The target is a bacterial addiction module antidote protein of the HigA family.

Target sequence: MSQKLTPARVPTPGKILSRELEARGWTQKDLAEIMGRPVQTINEIIRGSKQITPETAIELSQALGTSAEFWTNLEAKYWLL

Starting antibody Fv, numbered sequentially along each chain: VH: QVQLVQSGAEVKKPGSSVKVSCKASGGTLRGDIISWVRQAPGQGLEWMGWILPGSGKTNYAQKFQGRVIITADESSNTAYMELNSLKSEDTAVYYCAKIVRPPVYDPDLKSVGALNIWGQGTMVTVSS VL: DIVLTQTPLSLPVSLGDQASISCRSSQSLLDSDGNTYLHWYLQKPGQSPKLLIYKVSNRYSGVPDRFSGSGSGTDFTLKISRVEAEDLGVYFCSQKLSPLRNTFGAGTKLELK

Co-folded model of the target and the binder:
Amino acid sequence: MSQKLTPARVPTPGKILSRELEARGWTQKDLAEIMGRPVQTINEIIRGSKQITPETAIELSQALGTSAEFWTNLEAKYWLL
Amino acid sequence: QVQLVQSGAEVKKPGSSVKVSCKASGGTLRGDIISWVRQAPGQGLEWMGWILPGSGKTNYAQKFQGRVIITADESSNTAYMELNSLKSEDTAVYYCAKIVRPPVYDPDLKSVGALNIWGQGTMVTVSS
Amino acid sequence: DIVLTQTPLSLPVSLGDQASISCRSSQSLLDSDGNTYLHWYLQKPGQSPKLLIYKVSNRYSGVPDRFSGSGSGTDFTLKISRVEAEDLGVYFCSQKLSPLRNTFGAGTKLELK
């Protein structure tokens, strides 16, 4: 039995965010306008080139109805692997 | 499945205000956009604005800016639309609506991206 | 704001006829994500609007295959291959652009001759 973990087995925080947007029928631009952030920031988070800061986690929680800890824990879990 | 139930019909005088409620059951409004759309008798649908409960962020159609106030109360799972300085042309059926959100745990299920849950409508009649 | 212009405003038909309804937008409805957010609704007397077609050509759950949507950019069409009594009512096109702003066409009343 292998316990090897790869990025494909642990969804990135950006992949989770993309799924949340698809479930709501929101574009990245919709979320950016809701959060008052540049769409480039949302795109970079989704692509994995920008980490979710605690401030962004709070904004995401308010927009999506999740806890802020959901995003910060997801970010921490991903980078440990 | 989420249902939207609105408050009852109202008759109002010109210059007064109306506040229509939209209560959700079968799911939380938090994290979902709630839109308000009206329809004058024999006329088309007119988008008024939306709210994102939780954050309180709103977006209003320019025609209603300054007269409409959309709010939400998470504890009662209810959104509200208040329209001030009523005129006879504000006589209409007022709807709340939202997009059905598929279960996030199933990544193969996707939203249609359109308003597909509508309240039953609230008739507001403005007459002298 | 985006204006949606529907033609015709009234469409008298006989049962079994083919019906065609046009929706033209003042701007392209193609979003930067590659989707076109143009939808069609049917509203029967005394009822809320019900979704028929989403994103130009996708039939919503439970919508019969006699309904089809087509178009791109600024010009869109809803077709009913054989009109049935349950199809009578007012048809609206709708658009969504960021941030989730919606507008609607004036409607097309499908009615018996």
């Amino acid at each position: 039995m292998s316990q090897k973990l790869t990025p494909a087995r642990v969804p990135t925080p950006g992949k989770i965010l993309s799924r949340e947007l698809e479930a709501r029928g929101w574009t990245q631009k919709d979320l950016a306008e809701i959060m008052g952030r540049p769409v480039q920031t949302i795109n970079e988070i989704i692509r994995g080139s920008k980490q979710i800061t605690p401030e962004t986690a709070i904004e995401l929680s308010q927009a999506l109805g999740t806890s802020a800890e959901f995003w910060t824990n997801l970010e921490a879990k991903y980078w440990l692997l | 499945q989420v249902q939207l139930v609105q408050s009852g019909a109202e008759v109002k005088k010109p210059g007064s205000s109306v506040k229509v409620s939209c209560k959700a059951s079968g799911g939380t409004l938090r994290g979902d956009i709630i839109s308000w759309v009206r329809q004058a008798p024999g006329q088309g649908l007119e988008w008024m604005g939306w709210i994102l409960p939780g954050s309180g962020k709103t977006n209003y159609a320019q025609k209603f800016q300054g007269r409409v106030i959309i709010t939400a109360d998470e504890s009662s799972n209810t959104a509200y639309m208040e329209l001030n300085s009523l005129k006879s042309e504000d006589t209409a059926v007022y709807y709340c609506a939202k997009i059905v959100r598929p279960p996030v745990y199933d990544p193969d299920l996707k939203s249609v991206g359109a308003l597909n849950i509508w309240g039953q409508g609230t008739m507001v009649t403005v007459s002298s | 704001d985006i204006v949606l212009t529907q033609t015709p405003l009234s469409l008298p038909v006989s049962l079994g006829d083919q019906a065609s309804i046009s929706c033209r937008s003042s701007q392209s409805l193609l979003d930067s994500d590659g989707n076109t957010y143009l939808h069609w609704y049917l509203q029967k007397p005394g009822q809320s609007p019900k979704l028929l077609i989403y994103k130009v050509s996708n039939r919503y759950s439970g919508v019969p295959d006699r309904f089809s949507g087509s178009g791109s950019g600024t010009d869109f069409t809803l077709k009913i291959s054989r009109v049935e009594a349950e199809d009578l009512g007012v048809y609206f096109c709708s658009q969504k652009l960021s941030p989730l702003r919606n507008t609607f066409g004036a409607g097309t009343k499908l009615e018996l001759k």

All structures and binding effects here are computed, not measured, and may be mistaken.

## Design 1

The substitutions are heavy-chain I34V + light-chain S32D. Heavy-chain I34 has no stable target contact, while S32 in CDR-L1 grazes target K29. This binder is predicted to engage the target more tightly than the starting one, and becomes the reference.

Light-chain D32 forms a salt bridge with K29, while V34 stays off the interface. The charge pair is the likelier cause, though neither substitution is tested alone.

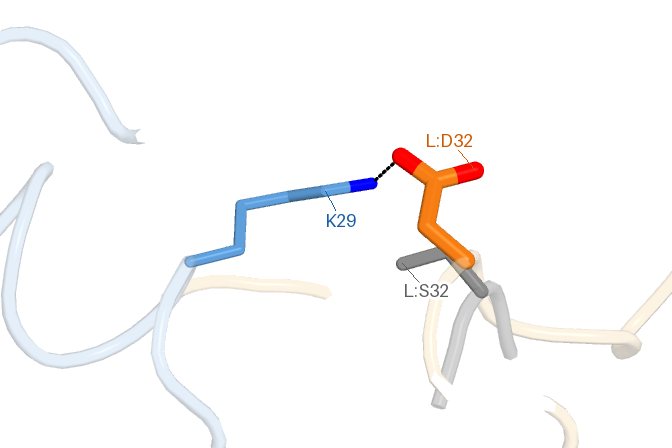
Light-chain S32D beside target K29, with the old side chain gray, the new one orange and the target blue. In every panel, a dashed line is a polar contact in that particular model; a bond that most other predictions lack is treated as absent in the text.

## Design 2

Heavy-chain I33F + P102N changes residues resting against target W26 and A23, respectively. The computational screen predicts much weaker binding, so the reference stays.

F33 reaches target W26 and I34, but N102 leaves A23 and the binder shifts. The bulkier ring may displace it, or polar asparagine may suit the alanine contact poorly.

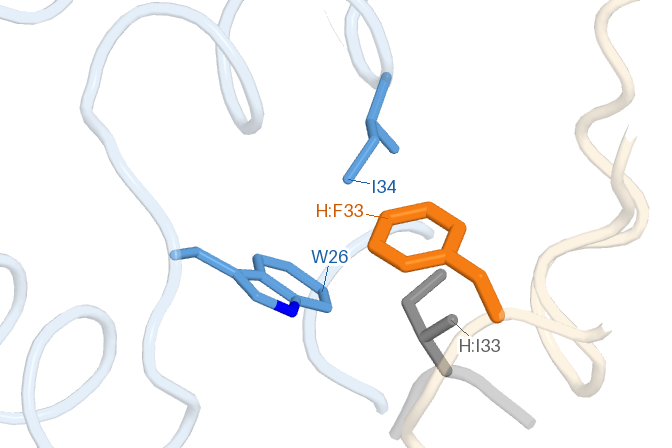
Heavy-chain I33F with target W26 and I34.

## Design 3

In heavy-chain G113S + light-chain P99I, the original glycine skims target G25 and the proline lies against target E33. The predicted call is flat binding, and neither is kept.

S113 settles against G25 and I99 retains the E33 contact, while light-chain S98 loses packing with target K29 and a hydrogen bond to target D30. Gains and losses may cancel.

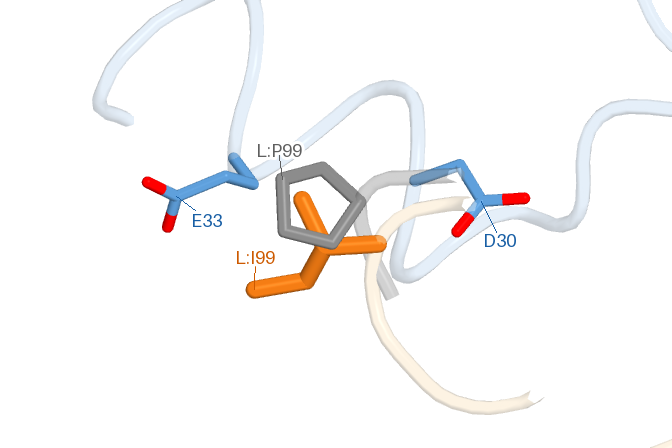
Light-chain P99I with target D30 and E33.

## Design 4

Next is heavy-chain L52M + light-chain K96Y. L52 sits against target W26 and A63, and K96 forms a salt bridge with target D30. This binder is modelled as engaging far less tightly than the reference, and is dropped.

No reliable bound structure emerges. Tyrosine cannot replace the positive charge, and methionine may fit the hydrophobic patch less well, but their effects cannot be separated.

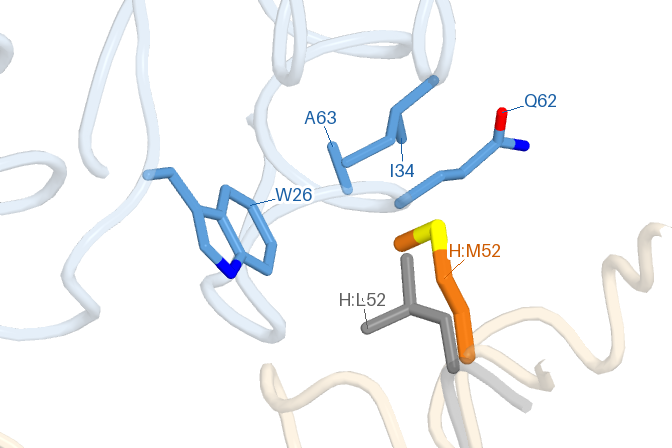
Heavy-chain L52M with target W26, I34, Q62 and A63.

## Design 5

Heavy-chain G31L + R101D alters the surroundings of target R24. The G31 backbone hydrogen-bonds to it, while R101 lies against it and target A23 despite the neighbouring positive charges. The screen predicts greatly weakened binding, so the reference stands.

Aspartate looks like a natural partner for R24, but the resulting pose is too uncertain to interpret. Losing arginine's packing or glycine's backbone freedom could outweigh any charge benefit.

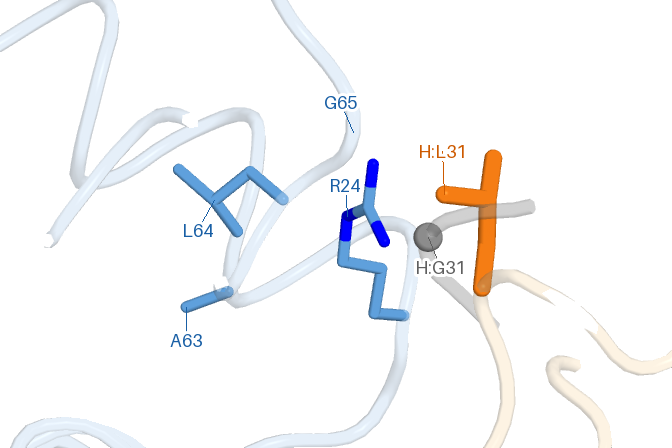
Heavy-chain G31L with target R24, A63, L64 and G65.

## Design 6

Light-chain K96R + L100P changes CDR-L3. K96 pairs with target D30, while L100 contacts target W26 and D30 and hydrogen-bonds to D30 through its backbone. Here is the prediction: binding is down, and the pair is discarded.

R96 preserves the salt bridge, but P100 has no lasting target contact. Proline lacks a backbone NH to donate, making it the likelier culprit.

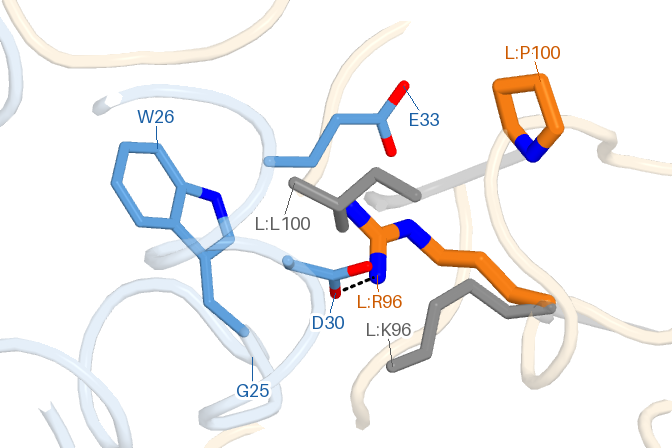
Light-chain K96R + L100P near target G25, W26, D30 and E33, with the old binder overlaid on the new pose.

## Design 7

Heavy-chain P107D + light-chain P99V replaces a CDR-H3 proline with no stable contact and the proline against target E33. The binder is expected to hold less tightly than the reference, which stays.

D107 brushes target R19, and V99 keeps E33 while adding a backbone hydrogen bond to target D30. Light-chain S98 suffers the same losses that were tolerated in design 3, so the contacts do not clearly explain the decline.

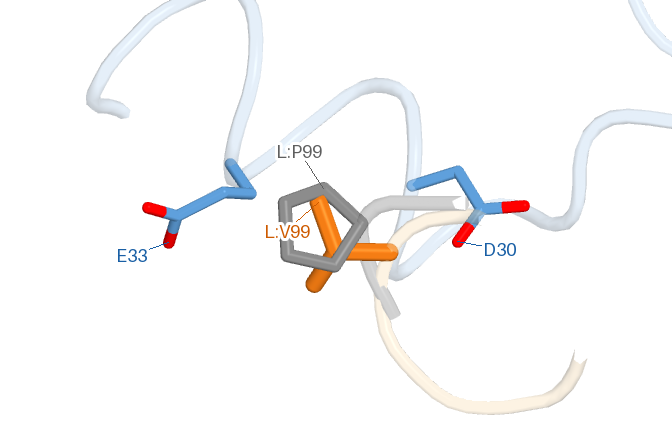
Light-chain P99V with target D30 and E33.

## Design 8

Heavy-chain V100K changes a CDR-H3 residue that only grazes target A23. The screen predicts stronger binding, making this the new reference.

K100 also just grazes A23, and heavy-chain S111 loses its packing there. The gain belongs to this substitution, but direct contacts do not explain it. Loop shape or longer-range electrostatics might.

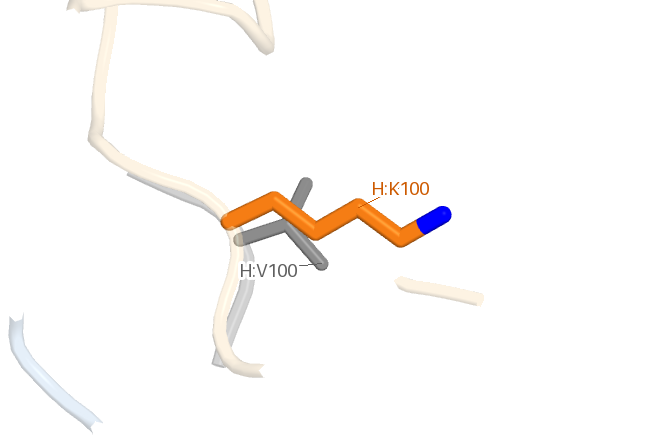
Heavy-chain V100K, with no target residue close enough to draw.

## Design 9

Heavy-chain D32H + G113L replaces residues lightly touching target R24 and G25, respectively. The computed call is that binding is sharply down, and neither is kept.

H32 now leans on R24, and L113 on target E22 and G25. However, heavy-chain R101 and P102 lose their packing with target R24 and A23. Disturbing CDR-H3, or removing a negative charge near R24, may cost more than the new contacts supply.

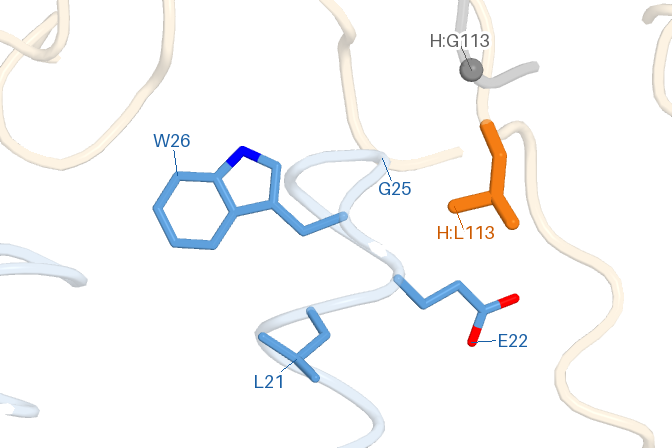
Heavy-chain G113L with target L21, E22, G25 and W26.

## Design 10

The pair here is heavy-chain I99S + light-chain S98T. I99 skims target R24 and G25. S98 rests against target K29 and hydrogen-bonds to its backbone and to target D30. This binder is predicted to engage far less tightly than the reference, and is set aside.

S99 loses contact, while T98 keeps the K29 packing and the D30 side-chain bond but loses the bonds to the target backbone. Those may matter, or isoleucine may support the shape of CDR-H3.

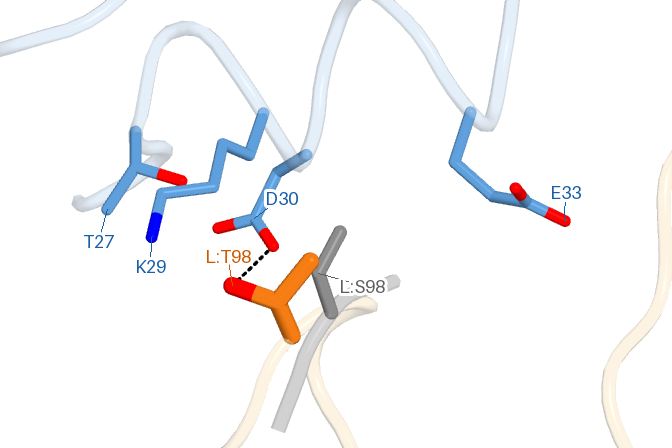
Light-chain S98T with target T27, K29, D30 and E33.

## Design 11

Heavy-chain P102L + G113H replaces the proline against target A23 and the glycine skimming target G25. In the screen, predicted binding strengthens, and this becomes the reference.

L102 keeps the A23 packing and adds a backbone-to-backbone hydrogen bond, plausibly through the NH that proline lacks. H113 lies against G25 and hydrogen-bonds to its backbone and to target E22, which a leucine side chain cannot do. Either substitution could drive the gain, which comes despite lost contacts at light-chain S98 and L100.

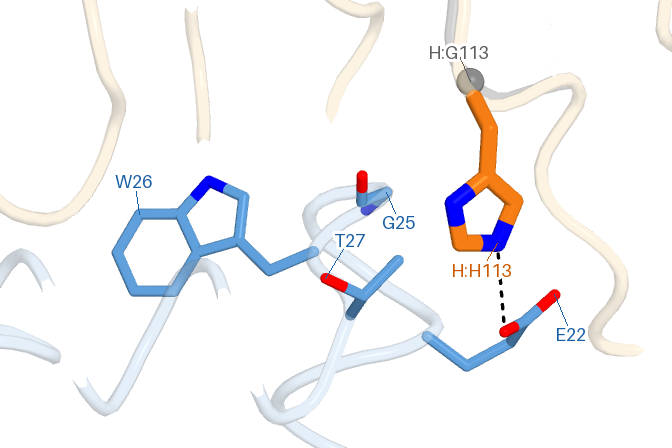
Heavy-chain G113H with target E22, G25, W26 and T27.

## Design 12

In heavy-chain G31R + S55G, the original G31 backbone bonds to target R24, and S55 brushes target Q62. The prediction comes back flat, leaving the reference in place.

R31 keeps that bond, adds one to the Q62 backbone and spreads over target A63, L64 and G65. G55 still brushes Q62. Heavy-chain R30 loses G65, so the new contacts may partly just replace existing ones.

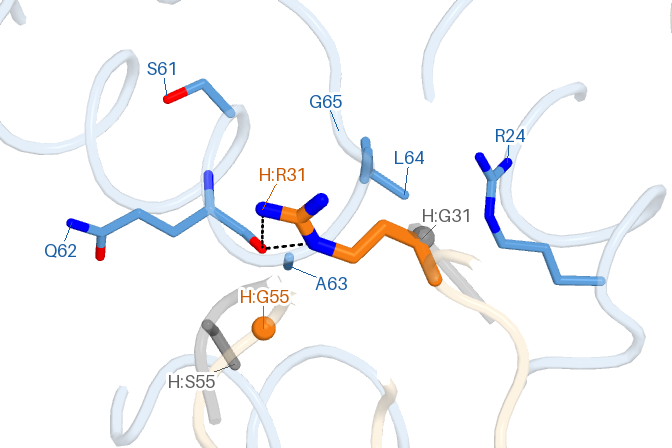
Heavy-chain G31R + S55G with target R24 and S61 through G65.

## Design 13

Heavy-chain G31M + L109N changes the glycine bonded to target R24 and a leucine covering target R19, E22 and A23. The binder is modelled as holding about as tightly as the reference, and is not adopted.

M31 trades the R24 bond for packing against target L64 and G65. N109 only grazes E22, and CDR-H3 loses backbone bonds to R19. Methionine may compensate, or the lost contacts may contribute little.

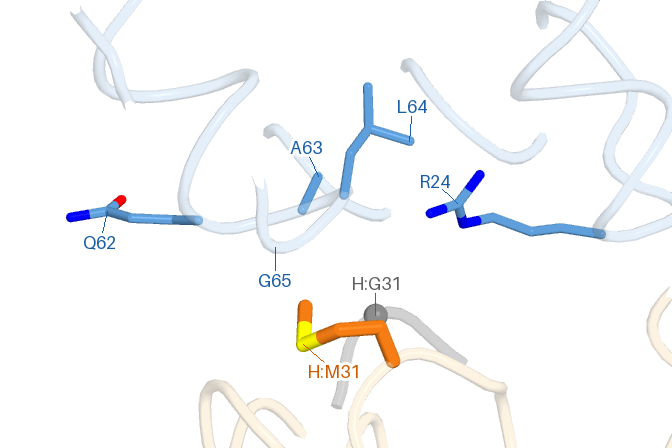
Heavy-chain G31M with target R24 and Q62 through G65.

## Design 14

Next comes heavy-chain P103D + light-chain P99G. P103 has no persistent contact, while P99 lies against target K29 and E33. The screen predicts essentially unchanged binding, so the reference holds.

D103 remains off the target. G99 exchanges packing for backbone hydrogen bonds to target D30 and E33, apparently an even trade.

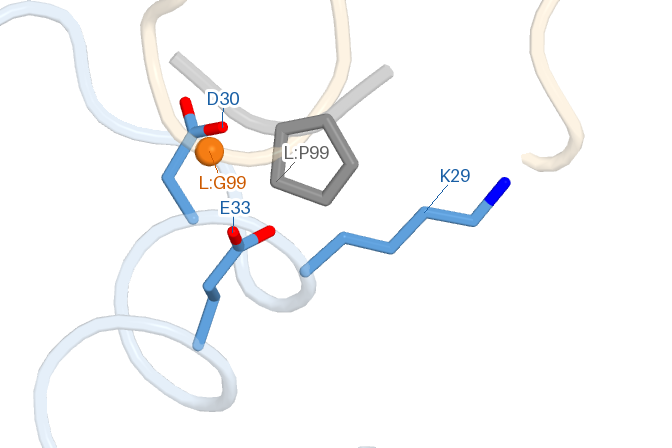
Light-chain P99G with target K29, D30 and E33.

## Design 15

In light-chain L97Y + L100R, L97 has no stable contact, while L100 touches target D30 and I34 and bonds to D30 through its backbone. The computed call is flat binding, and neither carries forward.

Y97 stays clear of the target. R100 loses I34 but keeps the D30 contacts and hydrogen-bonds to the target G25 backbone. Together with design 6, this suggests that the backbone matters more here than the side chain.

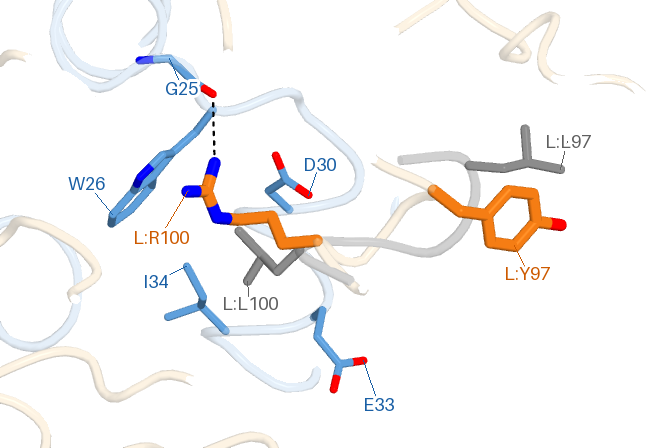
Light-chain L97Y + L100R with target G25, W26, D30, E33 and I34.

## Design 16

Heavy-chain L109I reshapes the side chain lying across target R19, E22 and A23. The binder is expected to engage about as tightly as the reference, which is retained.

I109 keeps E22 and A23 but loses R19, suggesting that this packing is dispensable.

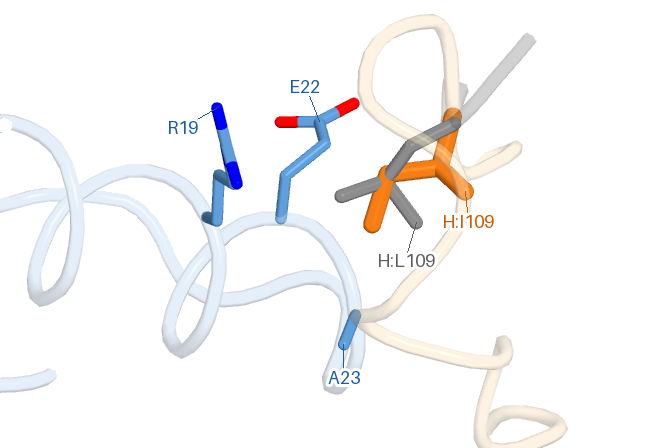
Heavy-chain L109I with target R19, E22 and A23.

## Design 17

Heavy-chain L102V shortens the residue that meets target A23 through packing and a backbone hydrogen bond. The screen predicts little change in binding, so leucine stays.

V102 preserves both interactions, suggesting that either aliphatic side chain serves.

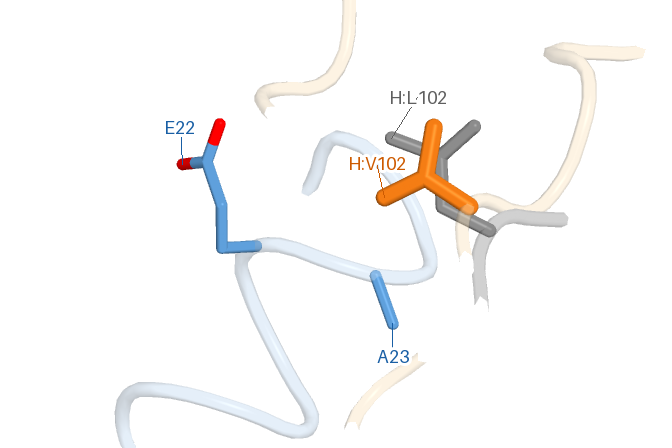
Heavy-chain L102V with target E22 and A23.

## What the predictions favor

The best overall is design 11, predicted to bind far better than the start, with a confidently modelled interface. It carries heavy-chain I34V + V100K + P102L + G113H and light-chain S32D.

Final sequence: VH: QVQLVQSGAEVKKPGSSVKVSCKASGGTLRGDIVSWVRQAPGQGLEWMGWILPGSGKTNYAQKFQGRVIITADESSNTAYMELNSLKSEDTAVYYCAKIKRLPVYDPDLKSVHALNIWGQGTMVTVSS VL: DIVLTQTPLSLPVSLGDQASISCRSSQSLLDDDGNTYLHWYLQKPGQSPKLLIYKVSNRYSGVPDRFSGSGSGTDFTLKISRVEAEDLGVYFCSQKLSPLRNTFGAGTKLELK

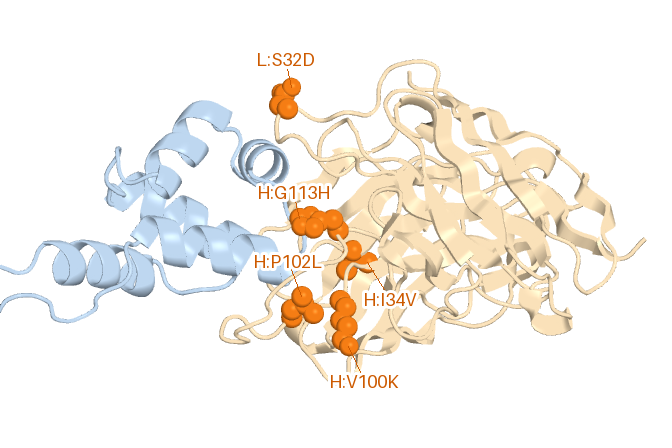
The final complex, with the target pale blue, the binder pale orange and the substituted side chains as orange spheres.

On the light chain, the predictions favor complementary charges: D31 and D32 beside target K29, and a positive residue at 96 facing target D30. Light-chain position 100 appears to need a backbone able to hydrogen-bond to D30.

On the heavy chain, they favor aliphatic I33 and L52 against target W26, leucine or valine at 102 against target A23, and histidine at 113 reaching target E22 and G25. Heavy-chain K100 also helps in the models, for unclear reasons.

Heavy-chain positions 31 and 109 and light-chain position 99 accept several side chains, but extra contacts there bring no evident predicted gain. The predictions argue against proline at light-chain 100, removing the light-chain K96 charge, and heavy-chain I33F, I99S, R101D, P102N or G113L. Each was tested only alongside another substitution, so those warnings remain provisional.